# Mutations in a minibinder designed against a YhcH/YjgK/YiaL family protein

The starting design was a helical, 93-residue minibinder directed at a YhcH/YjgK/YiaL family protein from Coriobacteriia.

Target: MIFTSLADAARNDVTSARMAKALEFLTRPDLAELAPGRHEIMGDEVFANVQELTTVRPGEKNYEAHRRYADVHYVISGEELMGVAPVGECEPVGEFSEADDFGLYVPGDREAWATLRPGDLVVTPPCDAHKPGCCPGEPAPLKKVCVKVLVD

Starting design: SAREALREYLLRLPGKERLSEAEKEELERLAREAFEEAAEKLRAKGMDDAQIRAFFVSFVQAGEFPGVPLTAEAYYVFQRFGEAYIDAHFPPQ

The predicted pose of the binder on its target:
Amino acid sequence: MIFTSLADAARNDVTSARMAKALEFLTRPDLAELAPGRHEIMGDEVFANVQELTTVRPGEKNYEAHRRYADVHYVISGEELMGVAPVGECEPVGEFSEADDFGLYVPGDREAWATLRPGDLVVTPPCDAHKPGCCPGEPAPLKKVCVKVLVD
Amino acid sequence: SAREALREYLLRLPGKERLSEAEKEELERLAREAFEEAAEKLRAKGMDDAQIRAFFVSFVQAGEFPGVPLTAEAYYVFQRFGEAYIDAHFPPQ
Repeated sequence: MIFTSLADAARNDVTSARMAKALEFLTRPDLAELAPGRHEIMGDEVFANVQELTTVRPGEKNYEAHRRYADVHYVISGEELMGVAPVGECEPVGEFSEADDFGLYVPGDREAWATLRPGDLVVTPPCDAHKPGCCPGEPAPLKKVCVKVLVD
Repeated sequence: SAREALREYLLRLPGKERLSEAEKEELERLAREAFEEAAEKLRAKGMDDAQIRAFFVSFVQAGEFPGVPLTAEAYYVFQRFGEAYIDAHFPPQ
């Protein structure tokens, strides 16, 4: 994973053409007013999922992973506790969905945790299972963007 | 499968900011069928209610259907229905 801020993202070697489009999208002056759901950036190569959710305690959900996309997780408002673990050390829960590019996992012994505040981001490539949308304390409202960036 | 039927229905709701009551009801019906089918499969694999809850919370919160252009109202209907379904059938503890 890369855990940084939008202001510092370019200095963290987030440098592919698709990733540059993702970071540019996050600089929109109207970002906080975007409706939830999918927003096109560059067809199916780069797109944003704007999310409005109530955070949950870490023990109440699984890790997730993707094979075709990297995620850029960005907090617009609220606070997000996010777990990250090597997907090769996780046990699958149910079947991986090729159609959704989505699988759920239980982690092994090694986890990293990041607390994201407005302006912070985490990049998770396909090899990083991640547990987004958690609260550090009590459940609370969170608005975030997950930008999906096609790998390869 | 019920999950595939839900996905196919979501793909047919393009560009609508507002859903009719009939469309909301159909989305909720398909979502219920998808949850019921998934719960049956997970239980057959030996999962208990807490494990099934964790699976569903993760799925609903993710809200990700790659290649499905969710509008705001479809997003809200799915999320709110999913949260209510989980709390009613798989309560915490």

The binder's third helix lay against target Val56, Lys61, Asn62, Phe102 and Leu104. The following loop passed target Arg38, the fourth helix covered target Pro36 and Glu52, and two first-helix arginines paired with target Asp100. All structures and effects on binding were computed, not measured. Each variant was built on and compared with the best design so far, called the template.

1. Under S58Y+Q61G+A62H, predicted binding was much worse. Binder Tyr58 reached target Glu64, His66 and Phe102 but gave up the serine's hydrogen bond to the Asn62 backbone. Binder Gly61 lacked the glutamine's bonds to target Thr54, Lys61 and Gly133. Although binder His62 bonded to target Gln51, the pose shifted, suggesting that the reshaped helix no longer fitted its original position.

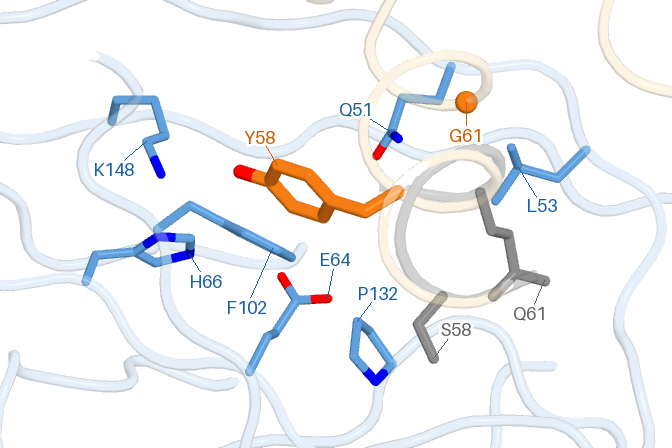
Q61G and S58Y near target Gln51, Leu53, Glu64, His66 and Phe102, with old side chains gray, new ones orange and target residues blue. Each close-up shows one of several predicted models, with close polar atoms joined by dashes; the text counts only contacts that most of the models share.

2. Checked computationally, Y75V looked like a downgrade. Binder Tyr75 had rested on target Pro36 and Gln51 and hydrogen-bonded to the Glu52 backbone, whereas valine made no lasting contact. Binder Tyr76 and Gln79 also lost their bonds to target Glu52, so the long aromatic side chain probably seated this whole stretch of helix.

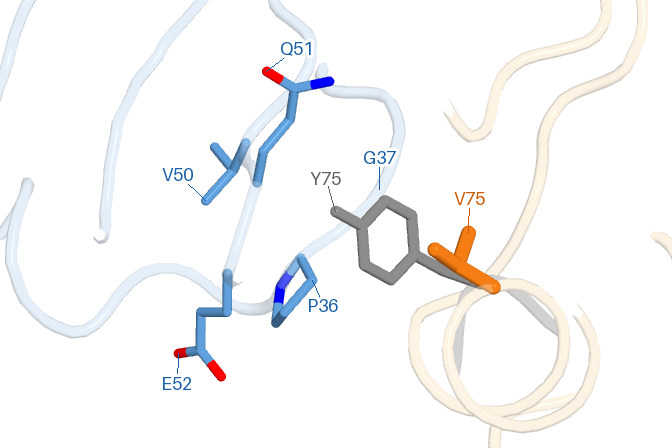
Y75V near target Pro36, Gln51 and Glu52.

3. In the modelled complex, the G67L variant bound more favorably than the template. Binder Gly67 had only grazed target Arg38. Leucine made a backbone hydrogen bond to that residue and nestled against target Phe47, Tyr69, Asp100 and Asp101, probably filling vacant space. Binder Pro66 gained a backbone bond to target Asn49, while binder Glu64 lost its salt bridge to target Lys148. This variant became the template.

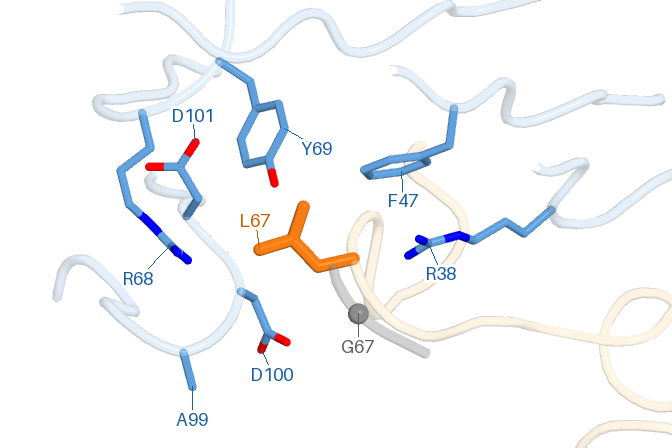
G67L among target Arg38, Phe47, Tyr69, Asp100 and Asp101.

4. Judged against the template, M47F+Q61L+T71V conferred diminished predicted binding. Binder positions 47 and 71 kept similar contacts, with target Val93 and Pro36 respectively. Binder Leu61, however, exchanged the glutamine's hydrogen bonds to target Gln51, Thr54, Lys61 and Gly133 for packing on Val56. Losing the polar amide was the likeliest cause, though it was not tested alone.

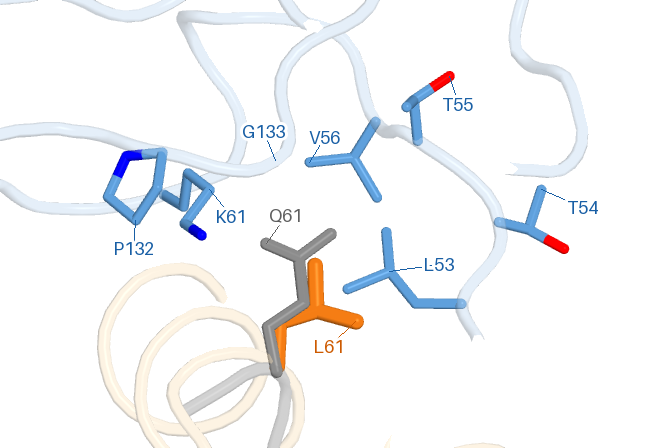
Q61L near target Thr54, Val56, Lys61 and Gly133.

5. Following L42W+A54G+T71V, the complex was predicted to be less stable. Binder Trp42 found no steady partner, and Val71 stayed peripheral. Binder Gly54 lost the alanine's packing on target Lys61, and nearby binder Ser58 came away from target Lys61, Asn62 and Leu104. Glycine's flexibility may have loosened the third helix.

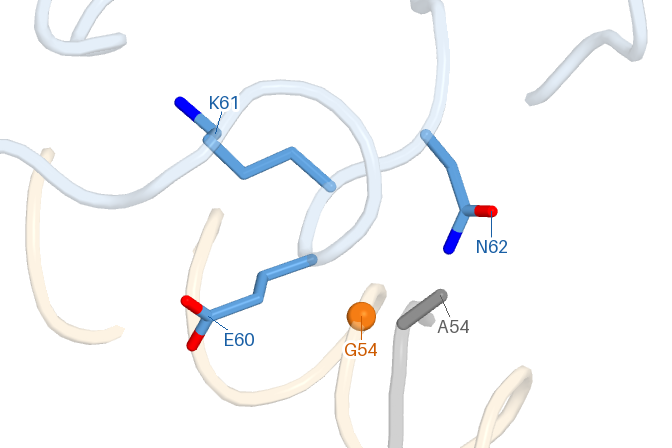
A54G beside target Glu60, Lys61 and Asn62.

6. Under A72L, modelled binding was worse. Leucine packed on target Pro36, which the alanine had merely brushed in the template, but binder Leu70 lost its backbone bond to target Arg38 and binder Tyr75 left target Gln51. The added bulk appeared to disturb more useful contacts than it supplied.

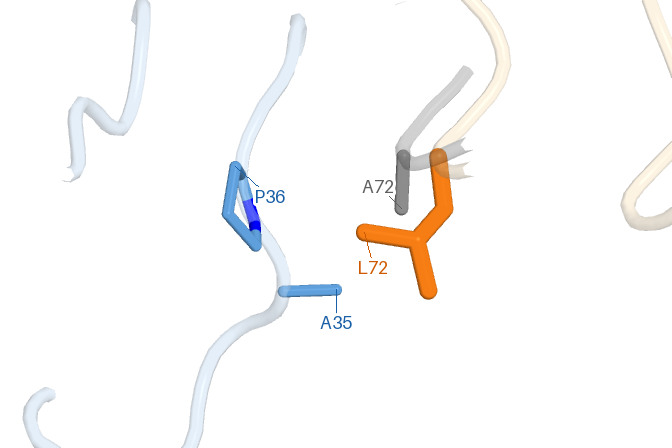
A72L beside target Ala35 and Pro36.

7. R7Y+V57I+Y76W appeared, on computation, to be a step down. Binder Tyr7 replaced neither the arginine's salt bridge to target Asp100 nor its bond to the Ala99 backbone. Binder Ile57 still touched target Val56, and binder Trp76 still covered target Pro36 and Glu52, though without the hydrogen bond. The missing positive charge was a plausible contributor.

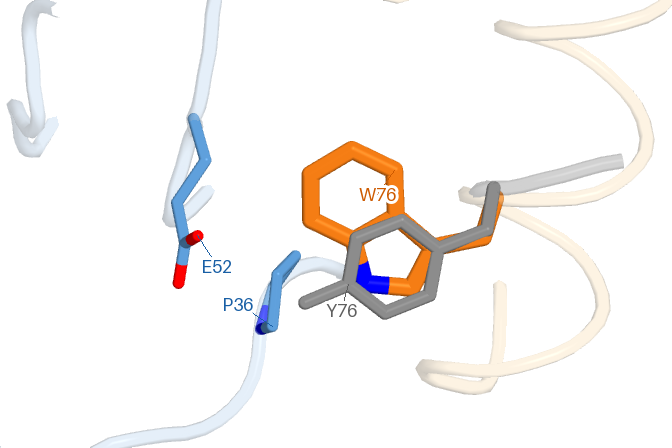
Y76W near target Pro36 and Glu52.

8. In the model, the P66N+L70E+A72E variant bound far less favorably than the template. Backbone bonds from binder positions 66 and 70 to target Asn49 and Arg38 disappeared, and binder Leu67 slipped off target Tyr69 and Asp101. Binder Glu72 packed on target Ala35 and Pro36, but Glu70 formed no salt bridge with target Arg38. The loop had probably lost the shape that aligned its backbone with the target.

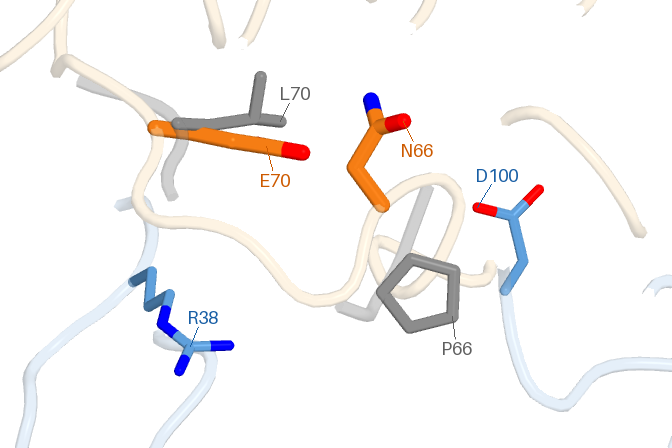
P66N and L70E near target Arg38 and Asp100, with the old binder laid onto the new pose.

9. Relative to the template, A54N+S58W+T71V greatly diminished predicted binding. Binder Asn54 touched target Glu60 and Lys61, while Val71 made no steady contact. Like the earlier tyrosine, binder Trp58 reached target Glu64 and Phe102 at the expense of the Asn62 hydrogen bond. Binder Ala62 and Pro66 both left target Phe102, consistent with crowding by the large ring.

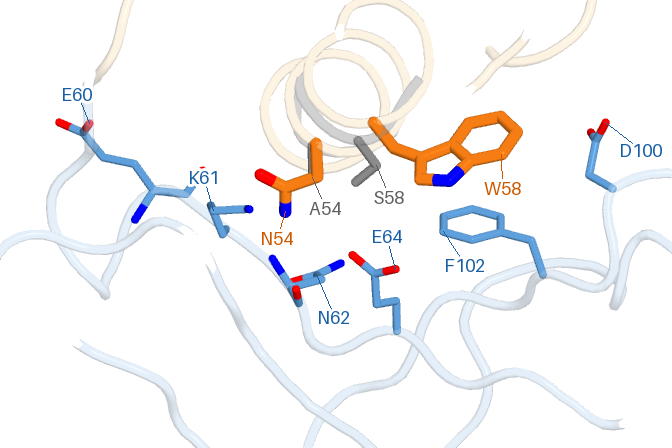
S58W and A54N near target Glu60, Lys61, Asn62, Glu64 and Phe102, with the old binder laid onto the new pose.

10. Following R3F, the computed complex was less stable. Binder Arg3 had formed a salt bridge with target Asp100, and phenylalanine made no persistent contact in its place. Binder Leu67 also lost touch with target Asp101. This single mutation suggested that the acidic patch preferred a positive partner to a hydrophobic ring.

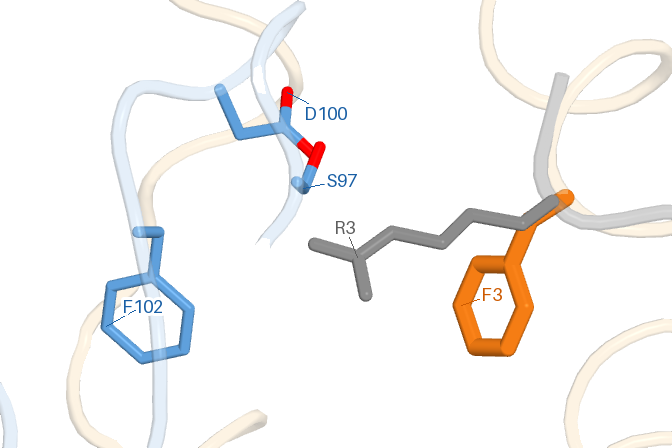
R3F near target Ser97, Asp100 and Phe102.

11. Under K45T+Q61W+V68Y, binding was predicted to be far worse. Binder positions 45 and 68 had little target contact before or after. Binder Trp61 only skimmed target Leu53 and retained none of the glutamine's hydrogen bonds, while binder Ala54, Phe55 and Ala62 each lost packing. The ring probably could not occupy the glutamine's polar niche.

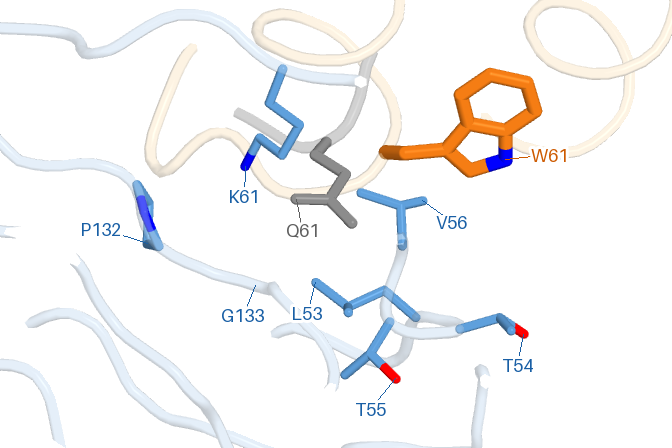
Q61W near target Leu53, Thr54, Lys61 and Gly133.

12. Assessed computationally, L30A+F55Y+L67K looked like a major downgrade. Binder position 30 had no regular target contact in either form. Binder Tyr55 kept target Leu104 but lost Val93 and the backbone bond to Asn62. Binder Lys67 abandoned the leucine's site and barely reached target Asp44 and Ala99. Added polarity at these two packing positions may have been costly.

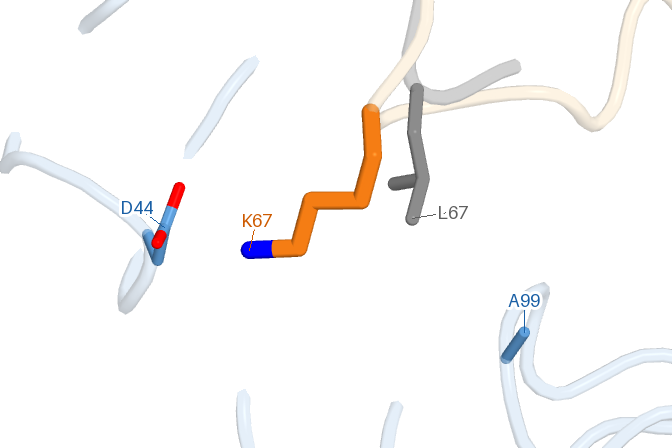
L67K near target Asp44 and Ala99, with the old binder laid onto the new pose.

13. In the modelled complex, the Y76F variant bound about as favorably as the template, which was retained. Binder Phe76 preserved the packing on target Pro36 and Glu52 without the hydrogen bond to Glu52. Elsewhere, binder Ala72 gained a backbone bond to target Pro36 and binder Gln61 lost its bond to target Thr54. The tyrosine hydroxyl seemed dispensable.

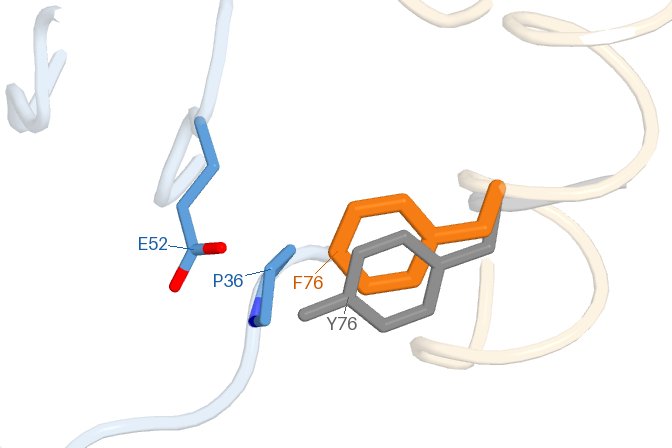
Y76F beside target Pro36 and Glu52.

14. Compared with the template, E64G+T71V+Y76R conferred improved predicted binding and was carried forward. Binder Arg76 still packed on target Pro36 and replaced the tyrosine's hydrogen bond to Glu52 with a salt bridge. Binder Gly64 removed an unengaged negative charge that had lain near target Glu64 and Asp71 in the starting design, and binder Val71 remained marginal. Better charge matching was a reasonable explanation, but no mutation could be credited individually.

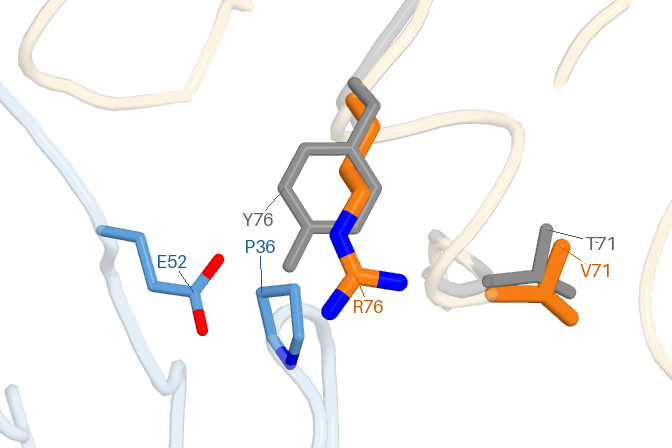
Y76R and T71V near target Pro36 and Glu52.

15. Following P66W+L70S+V71F, the complex was predicted to be much less stable. Binder Trp66 and Ser70 lost the backbone bonds to target Asn49 and Arg38, binder Leu67 left target Tyr69, and binder Phe71 hardly touched target Pro36. As in variant 8, replacing binder Pro66 and Leu70 together appeared to deform the loop.

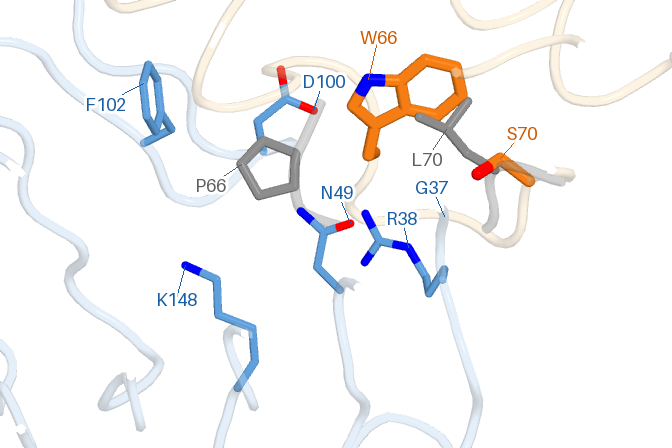
P66W and L70S near target Arg38, Asn49 and Asp100.

The best design was variant 14, carrying E64G+G67L+T71V+Y76R. It was predicted to bind far better than the starting design, and its interface was modelled with confidence.

Final design: SAREALREYLLRLPGKERLSEAEKEELERLAREAFEEAAEKLRAKGMDDAQIRAFFVSFVQAGGFPLVPLVAEAYRVFQRFGEAYIDAHFPPQ

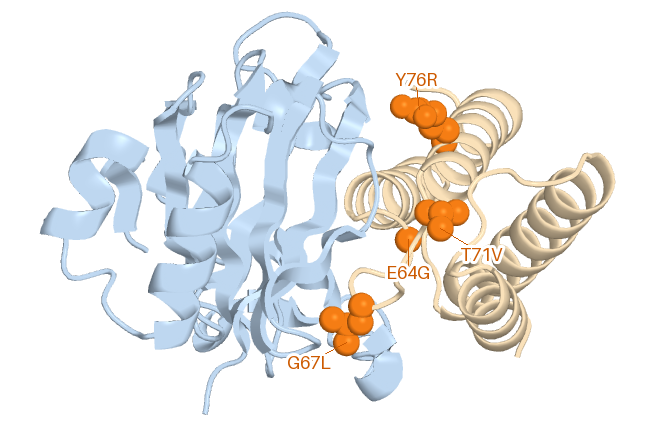
The whole final complex, with the target pale blue, the binder pale orange and side chains that differ from the start as orange spheres.

For this target, the predictions favored a leucine at binder position 67 against target Phe47 and Tyr69, a tyrosine at 75 reaching from target Pro36 to the Glu52 backbone, and an arginine at 3 facing target Asp100. A small residue at binder position 72 was preferred, and position 76 tolerated loss of its hydroxyl.

Evidence from combined mutations was less direct. It favored arginines at binder positions 7 and 76, opposite target Asp100 and Glu52, and possibly no acid at 64. In the binder's third helix, it favored small Ala54 and Ser58, hydrophobic Phe55 and the hydrogen-bonding amide of Gln61. Binder Pro66 and Leu70 appeared to hold the loop backbone against target Asn49 and Arg38. On these predictions, the changes to avoid were large rings at binder positions 58 and 61, a charge at 67, removal of the arginines facing target Asp100, and added bulk that displaced existing hydrogen bonds.